# Tuning an antibody Fv against a tail assembly chaperone

The target was a tail assembly chaperone from Gemmobacter caeni, possibly just one domain of it. Its site combined the N-terminus, a strand and neighbouring loop, and a helical stretch interrupted by a turn.

Target sequence: MRKISDLPFVKTNGKELHIWAPEVTGDYQKDCATGNAYAADLVKFMEETGNPTVFAHIVKAMPAKTGAVEIGFLTAIAMKAVGLRYPAA

Starting Fv: VH: EVQLVESGGGLVKPGGSLKLSCTASGFTFSDFNMSWVRQTPEKRLEWVAFINRRGSFKYYPDTVKGRFTISRDNAENTLYLQMSSLKSEDTAIYYCARVEQAIFDYWGLGTTLTVSS VL: DIQMTQSPSSLSASLGGRVTITCKASQDVLKDVAWYQHKPGKGPRLLIHYSSILAPGIPSRFSGSGSGRDYSFSISNLEPEDVATYYCLQTLEPLSFGAGTKLELK

Predicted structure:
């Protein structure tokens, strides 16, 4: 079974688990794109494992003052949930 | 009312094969991931197989990987566990379990497999 | 793999009393811990999920708590029907059960 630690935004030292540890650059467009990529990885993980509660853990671990990575991540998940797609369908 | 009914257990010699079935009713079977969990004679619970709702992903612990195959027929509301190369340590009560948000929220009554010489 | 160390292995307590069972995870499981009651001849019954949330229909005399690696489950006002084996389960990644705790009444 695929592990949570296989996700690119998760860090662990074997006892502690940081379920939201994204790479942040400070460049708004780059950080939004990073968030979008993380969301795609998470959607695949949740579909493969059947574990949607990982999403709730991630949201709970986000900082109160969200940045571009968080916005890009959450927006991409929301678009998947409502079935929004670019013109190619 | 959610019901899970296992069947197909019995007595098998080491190296033998057996297929378990679990018939589901009272819910939309195809909306749920499913699992097999066994209880050993020592009363330990062990997860033995997982299948997602569409049957596209299947997972096993190393203890049974390569010997057990989980499958489902969503049209017949039935979950299966094909077991081969059976060992004495596979002796257990096998439960069918529904997975809701990574939790086993409903279980069947179990079917007993005994592997002995 | 995450190991769940459950203790004690057995308990004996009086009607109306209170018991506490613990599970320690080998790593942080983010409160993804469930507790099950199992009686012979029946399937296990979900009592608590996410460390402390009661499953539907479960009386409030059952309770759970914990975070990180350390989790507790308690039954207050013990009744005869509480005689069972109790298991913890972590569901964060590759599923693992505690070894179980057999509860008996004095």
């Amino acid at each position: 079974m695929r592990k949570i630690s296989d996700l690119p935004f998760v860090k662990t030292n074997g006892k502690e688990l940081h379920i939201w540890a994204p790479e942040v650059t400070g460049d708004y467009q780059k950080d939004c794109a990073t968030g979008n990529a993380y969301a795609a990885d998470l959607v695949k993980f949740m579909e493969e494992t059947g574990n949607p509660t990982v999403f709730a853990h991630i949201v709970k671990a986000m900082p109160a003052k969200t940045g571009a990575v968080e916005i890009g991540f959450l927006t991409a998940i929301a678009m998947k949930a409502v079935g929004l797609r670019y013109p190619a369908a | 009312e959610v019901q899970l009914v296992e069947s197909g257990g019995g007595l098998v010699k080491p190296g033998g094969s057996l297929k378990l079935s679990c018939t589901a009713s009272g819910f939309t079977f195809s909306d749920f991931n499913m699992s097999w969990v066994r209880q050993t004679p020592e009363k330990r619970l062990e997860w033995v197989a997982f299948i997602n709702r569409r049957g596209s992903f299947k997972y096993y612990p190393d203890t049974v990987k390569g010997r057990f195959t989980i499958s489902r027929d969503n049209a017949e509301n039935t979950l299966y566990l094909q077991m081969s190369s059976l060992k004495s340590e596979d002796t257990a009560i096998y439960y069918c379990a529904r997975v809701e948000q990574a939790i086993f929220d409903y279980w069947g009554l179990g079917t007993t497999l005994t592997v002995s010489s | 793999d995450i190991q769940m160390t459950q203790s004690p292995s057995s308990l004996s307590a009086s009607l109306g009393g209170r018991v506490t069972i613990t599970c320690k995870a080998s790593q942080d499981v983010l409160k993804d811990v469930a507790w099950y009651q199992h009686k012979p001849g029946k399937g296990p019954r979900l009592l608590i999920h996410y460390s402390s949330i009661l499953a539907p229909g479960i009386p409030s005399r059952f309770s759970g708590s914990g975070s990180g690696r350390d989790y507790s489950f308690s039954i207050s006002n013990l009744e005869p029907e509480d005689v069972a084996t109790y298991y913890c389960l972590q569901t964060l990644e590759p599923l693992s059960f505690g070894a179980g705790t057999k509860l008996e009444l004095k």

Residues are numbered sequentially along each chain, without an antibody numbering scheme. All structures and effects on binding were computed, reflecting how a prediction model judged the interface, and none was measured.

## 1. VH Y59G and VL E93D

VH Y59G with VL E93D was predicted to be advantageous and became the running best. In CDR-H2, Tyr59 had rested against target Met1 and Glu48, whereas glycine only grazed Met1. In CDR-L3, Asp93 kept the glutamate's contact with target Lys3, added packing against Ile4 and hydrogen-bonded to its backbone. The shorter acid may have fitted this segment better, though either mutation could have driven the gain.

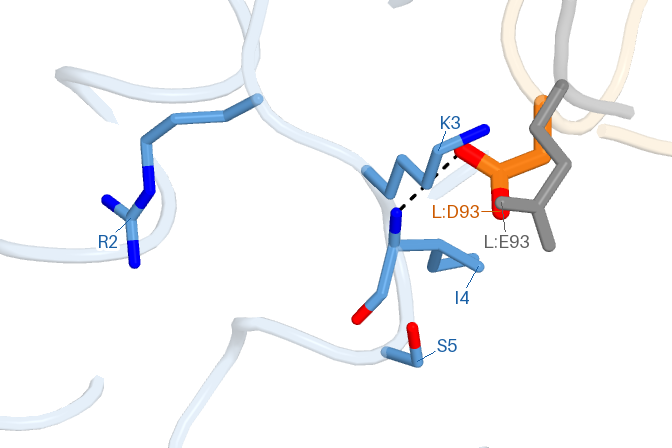
VL E93D beside target Arg2 to Ser5, with the old side chain gray, the new one orange and target residues blue. In every panel, a dashed line is a polar contact in that particular model; the description keeps to bonds found in a majority of the models.

## 2. VL D32G/D93G

The predicted effect of VL D32G/D93G was strongly negative. Asp32 in CDR-L1 had hydrogen-bonded to target His57, and Asp93 to the Ile4 backbone. No reliable binding arrangement emerged, plausibly because glycine could replace neither polar anchor.

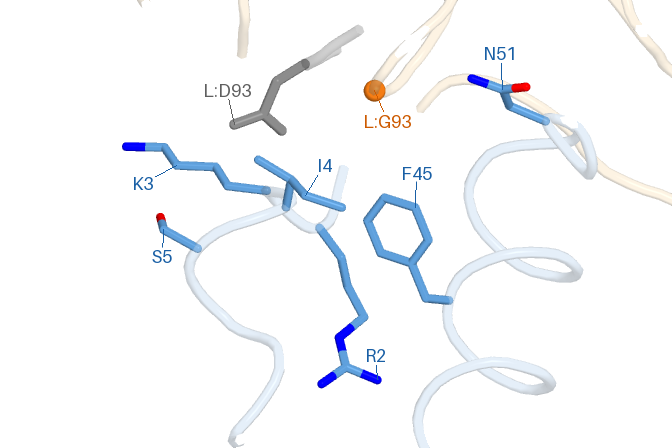
VL D93G near target Lys3, Ile4 and Ser5.

## 3. VH G59V and VL L92K

VH G59V plus VL L92K ranked far worse. Leu92 had lightly touched target Ile4, Leu17, Asn51 and His57, a partly hydrophobic patch where lysine's charge may have been costly. Valine also added bulk near target Met1. The model could not place this Fv confidently, so both explanations remained tentative.

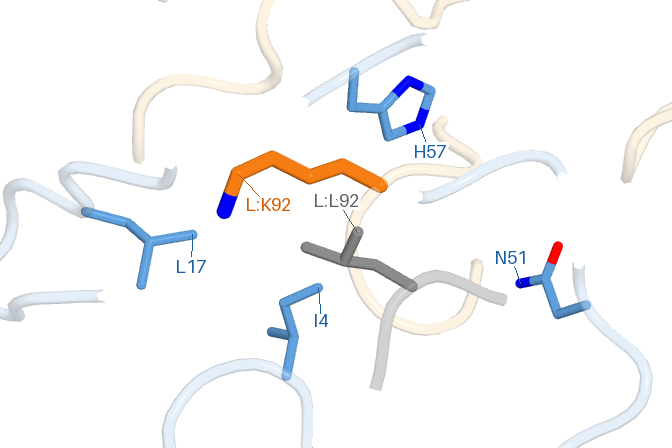
VL L92K among target Ile4, Leu17, Asn51 and His57.

## 4. VH F57R/A102S

VH F57R/A102S was predicted to be tolerated, ranking about level with the running best, which stayed in place. Arg57 kept phenylalanine's contact with target Glu48 and added a salt bridge to Glu47. In CDR-H3, Ser102 hydrogen-bonded to target Asn51, where alanine had simply packed. New polar bonds must repay the cost of shedding water, which may explain the draw.

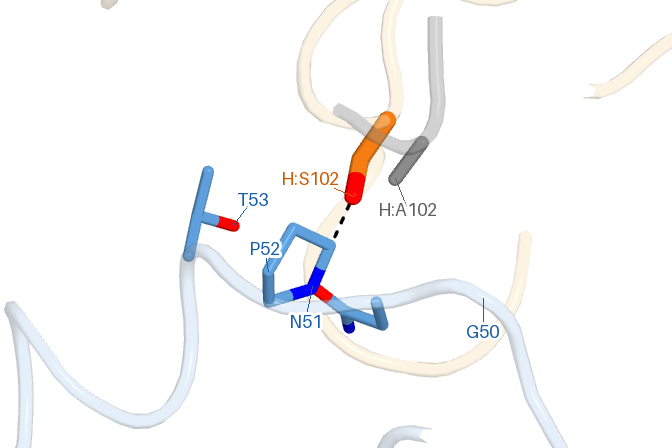
VH A102S beside target Gly50 to Thr53.

## 5. VH F50Y/S56N and VL D28H/D93A

Combining VH F50Y/S56N with VL D28H/D93A was inferior by the score and gave no dependable pose. Phe50 had contacted target Met1 and Thr49, Ser56 had lacked a steady partner, and Asp28 had bonded backbone to backbone with target Lys15. Alanine could not reproduce Asp93's bond to target Ile4, one possible cause among four changes.

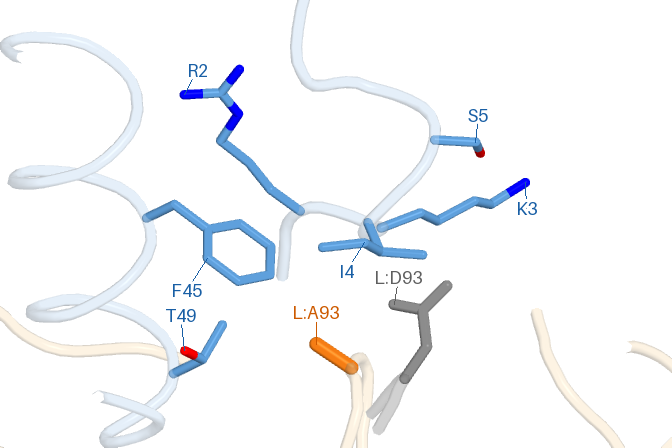
VL D93A near target Lys3, Ile4 and Ser5.

## 6. VH G59P and VL T91A

VH G59P with VL T91A was predicted to be severely damaging. Gly59 and Thr91 had only brushed target Met1 and Asn51, respectively, so those contacts explained little. The new pose was uncertain, and proline's rigid backbone may have distorted CDR-H2.

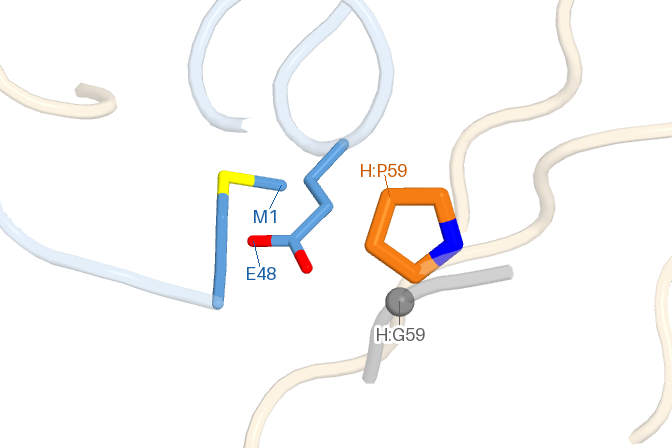
VH G59P near target Met1 and Glu48.

## 7. VH F57I and VL L92V

VH F57I and VL L92V together ranked worse. Ile57 still lay against target Glu48, but Val92 retained only faint contact with target Ile4 and Leu17, losing Asn51 and His57. Smaller side chains may have filled the interface less well, despite a new hydrogen bond from VL Gln27 to target Thr12.

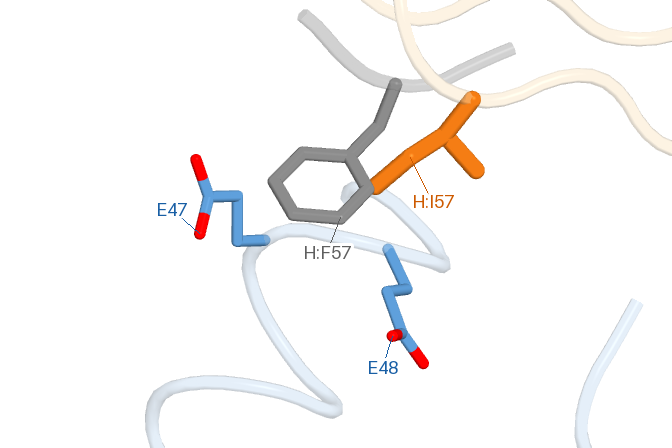
VH F57I beside target Glu47 and Glu48.

## 8. VH F57Y and VL Q27R

VH F57Y with VL Q27R was superior by the score and was carried forward. Tyr57 kept target Glu48, reached Met1 and Arg2, and hydrogen-bonded to the Arg2 backbone. In CDR-L1, Gln27 had packed against target Lys15 alone, while arginine also spanned Thr12, Glu16 and Leu17 and bonded to the Gly14 backbone. VL Asp93 gained a bond to target Ser5. Both substitutions offered longer reach with a polar tip, a plausible source of the benefit.

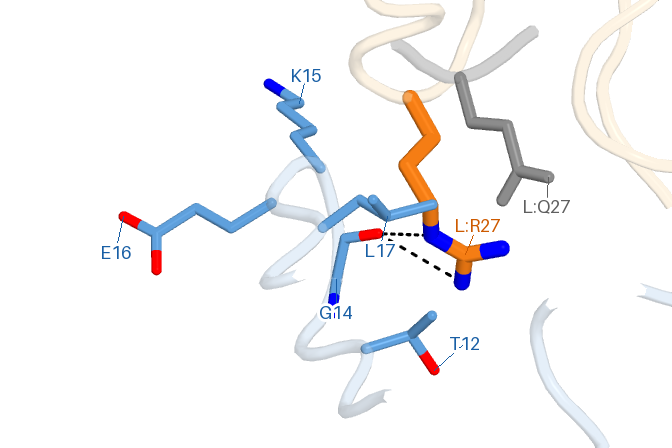
VL Q27R alongside target Thr12 and Gly14 to Leu17.

## 9. VH G59D and VL D32N

The predicted effect of VH G59D plus VL D32N was negative. Asp59 gained packing and a hydrogen bond to the target Met1 backbone, and Asn32 preserved the bond to target His57. VL Asp93 lost its bond to target Ser5, but the contacts did not clearly explain the decline.

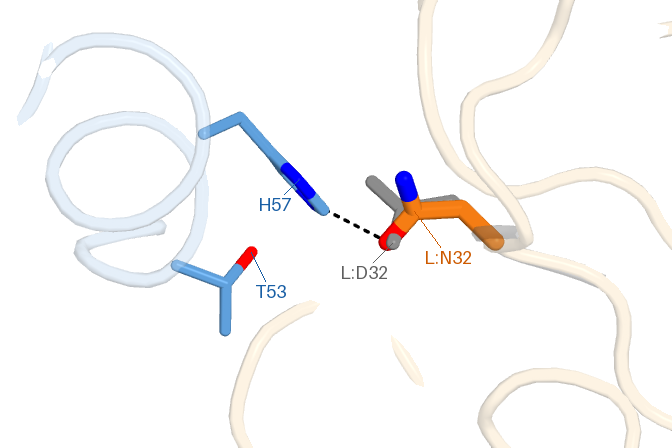
VL D32N near target Thr53 and His57.

## 10. VH F50Y and VL L95R

VH F50Y with VL L95R ranked better and became the running best. In CDR-H2, Tyr50 kept target Met1 and Thr49, added Glu48, and hydrogen-bonded to the backbone of Glu48, Thr49 and Gly50. Its hydroxyl seemed well suited to that helix end. Arg95 in CDR-L3 only skimmed target Met1 and Thr49.

Elsewhere, VH Arg53 and Arg54 formed salt bridges with target Glu47, and VH Ala102 made a backbone bond to Gly50, while VL Asp93 lost Ser5. F50Y had also appeared in design 5, whose setback may therefore have come from its companions.

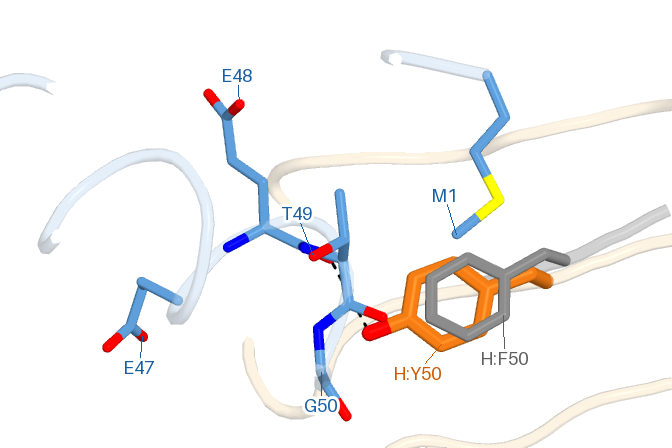
VH F50Y beside target Met1 and Glu47 to Gly50.

## 11. VH G59Y and VL L30R

VH G59Y paired with VL L30R was predicted to be highly damaging. The restored Tyr59 packed against target Met1. In CDR-L1, Arg30 kept target Ile19 and His57 but traded leucine's packing against Leu17 for a bond to its backbone. VH Tyr57 and VL Arg27 lost their bonds to the target backbone, suggesting that added bulk or charge had shifted the fit.

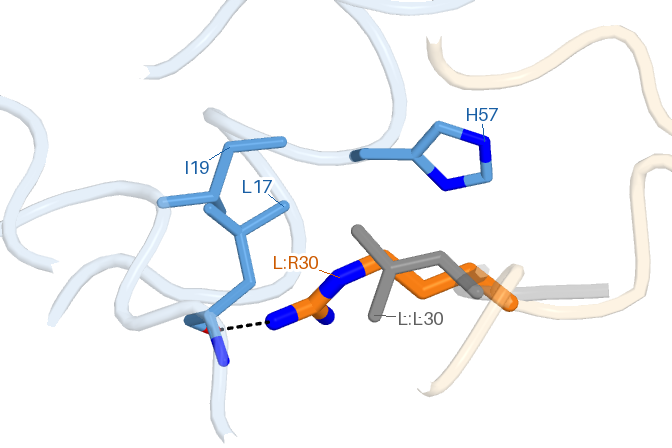
VL L30R near target Leu17, Ile19 and His57.

## 12. VH N52Q/G59Y

VH N52Q/G59Y was far inferior by the score. Gln52 in CDR-H2 hydrogen-bonded to target Glu47, which asparagine had hardly reached, and Tyr59 again met Met1. However, VH Tyr50 lost its packing against target Glu48 and its bond to Thr49, and VH Tyr57 lost its bond to Arg2. Tyr59 may have crowded these neighbouring rings.

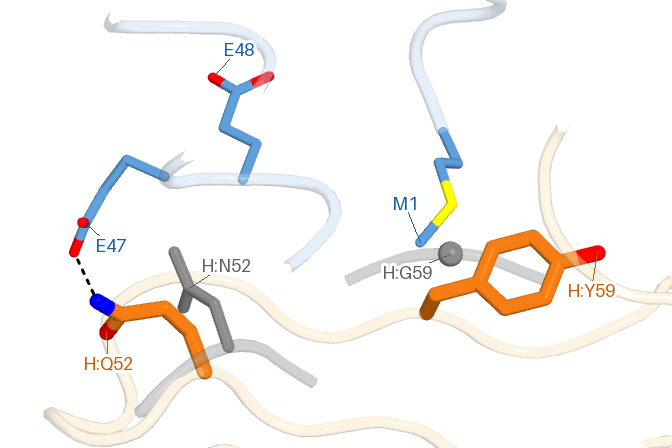
VH G59Y and N52Q near target Met1, Glu47 and Glu48.

## 13. VH Y50T and VL R95L

VH Y50T with VL R95L ranked worse. Neither new residue held a steady target contact, so tyrosine's bonds to the helix end vanished. VH Arg53 also lost its salt bridge, and VH Tyr57 lost target Met1 and its Arg2 bond. Threonine offered a hydroxyl but probably lacked the reach to use it.

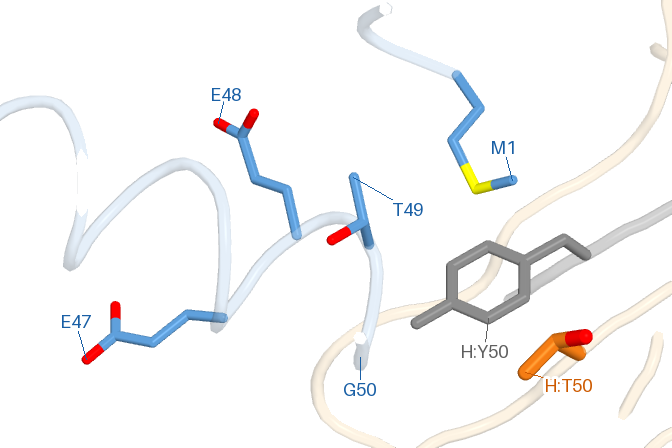
VH Y50T near target Met1 and Glu47 to Gly50.

## 14. VL R27H/D32E

For VL R27H/D32E, the predicted effect was negative. His27 touched only target Lys15, giving up arginine's contacts with Thr12 and Gly14. Glu32 kept aspartate's bonds to target Thr53 and His57, but its extra length may have nudged the loops, since VL Leu30 lost target Ile19 and VL Leu92 lost Ile4. VH Tyr57 also left target Met1.

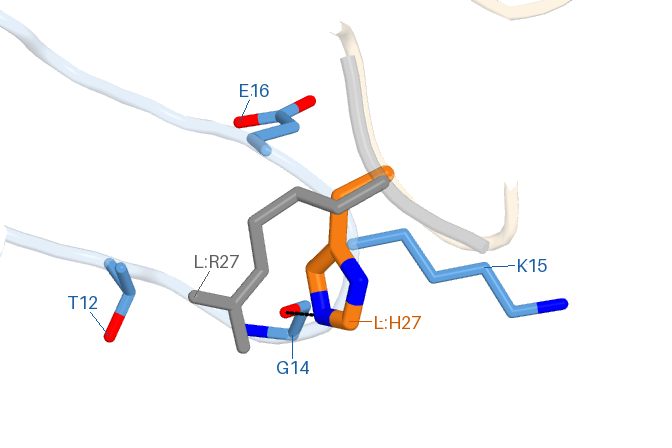
VL R27H beside target Thr12, Gly14, Lys15 and Glu16.

## 15. VH N52Q/V99M/A102Q and VL L92F

VH N52Q/V99M/A102Q with VL L92F was predicted to be advantageous and took over as the running best. Phe92 extended leucine's packing from target Ile4 to Leu17, Ile19 and His57, apparently filling the hydrophobic patch. Gln102 gave up alanine's backbone bond to target Gly50 but covered Asn51 to Thr53, bonding to both the side chain and backbone of Thr53.

Gln52 bonded to target Glu47, Met99 in CDR-H3 came just within reach of Gly50, and VH Tyr50 moved its backbone bonding to Glu47. No single mutation could be credited, but keeping N52Q here cast more suspicion on G59Y in design 12.

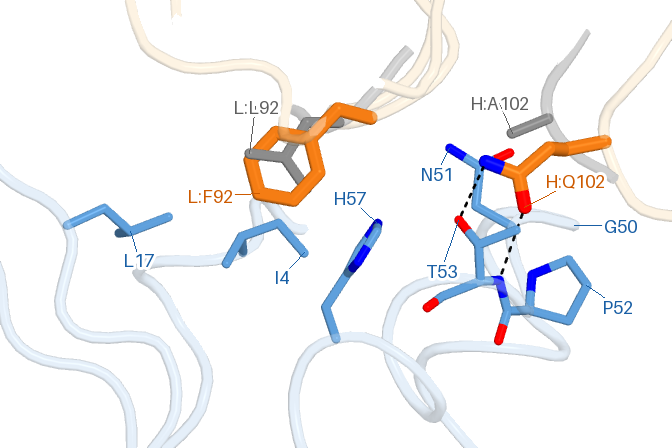
VL L92F and VH A102Q among target Ile4, Leu17, Asn51, Thr53 and His57.

## 16. VH G59Y/Q102S

VH G59Y/Q102S ranked far worse. Tyr59 again packed against target Met1, while Ser102 bonded to Asn51 and Thr53 but covered less of the turn than glutamine. VH Gln101 lost target Pro52 and VL Asp32 lost its Thr53 bond, despite new bonds from VH Arg54 and VL Arg95. Every return of Tyr59 had accompanied a large drop, though never as a lone mutation.

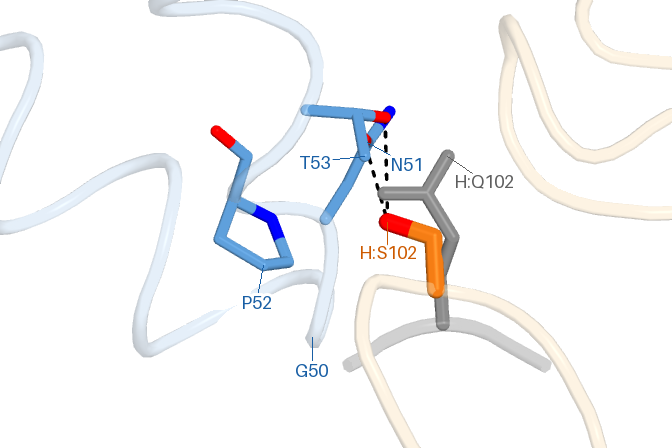
VH Q102S beside target Gly50 to Thr53.

## What this target wanted

Design 15 was the overall best, ranking far above the start with a confidently predicted interface. It carried VH F50Y/N52Q/F57Y/Y59G/V99M/A102Q and VL Q27R/L92F/E93D/L95R.

Final Fv: VH: EVQLVESGGGLVKPGGSLKLSCTASGFTFSDFNMSWVRQTPEKRLEWVAYIQRRGSYKGYPDTVKGRFTISRDNAENTLYLQMSSLKSEDTAIYYCARMEQQIFDYWGLGTTLTVSS VL: DIQMTQSPSSLSASLGGRVTITCKASRDVLKDVAWYQHKPGKGPRLLIHYSSILAPGIPSRFSGSGSGRDYSFSISNLEPEDVATYYCLQTFDPRSFGAGTKLELK

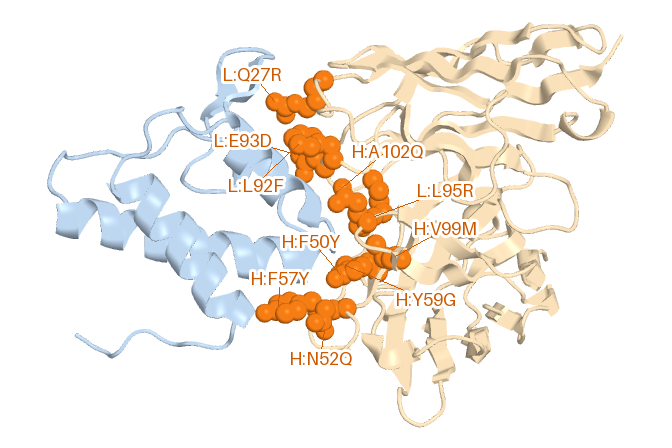
The final complex, with the target pale blue, the binder pale orange and side chains differing from the start as orange spheres.

The predictions favored tyrosines at VH 50 and 57 against the target's helix end around Glu47 and Glu48, with glutamines long enough to reach Glu47 from VH 52 and Thr53 from VH 102. On VL, they favored hydrophobic Phe92 and Leu30 at the patch formed by target Ile4, Leu17, Ile19 and His57. Short acids supplied polar anchors, Asp93 to the target Ile4 backbone and Asp32 to Thr53 and His57. VL Arg95 bonded to target Thr49 and Asn51 in the final model, where the retained VL Arg27 had no steady contact.

The predictions disfavored replacing VH Gly59, shrinking VH 50, putting positive charge at VL 30 or 92, and altering VL Asp32 or Asp93. Because mutations always came in groups, these were patterns across designs rather than isolated effects.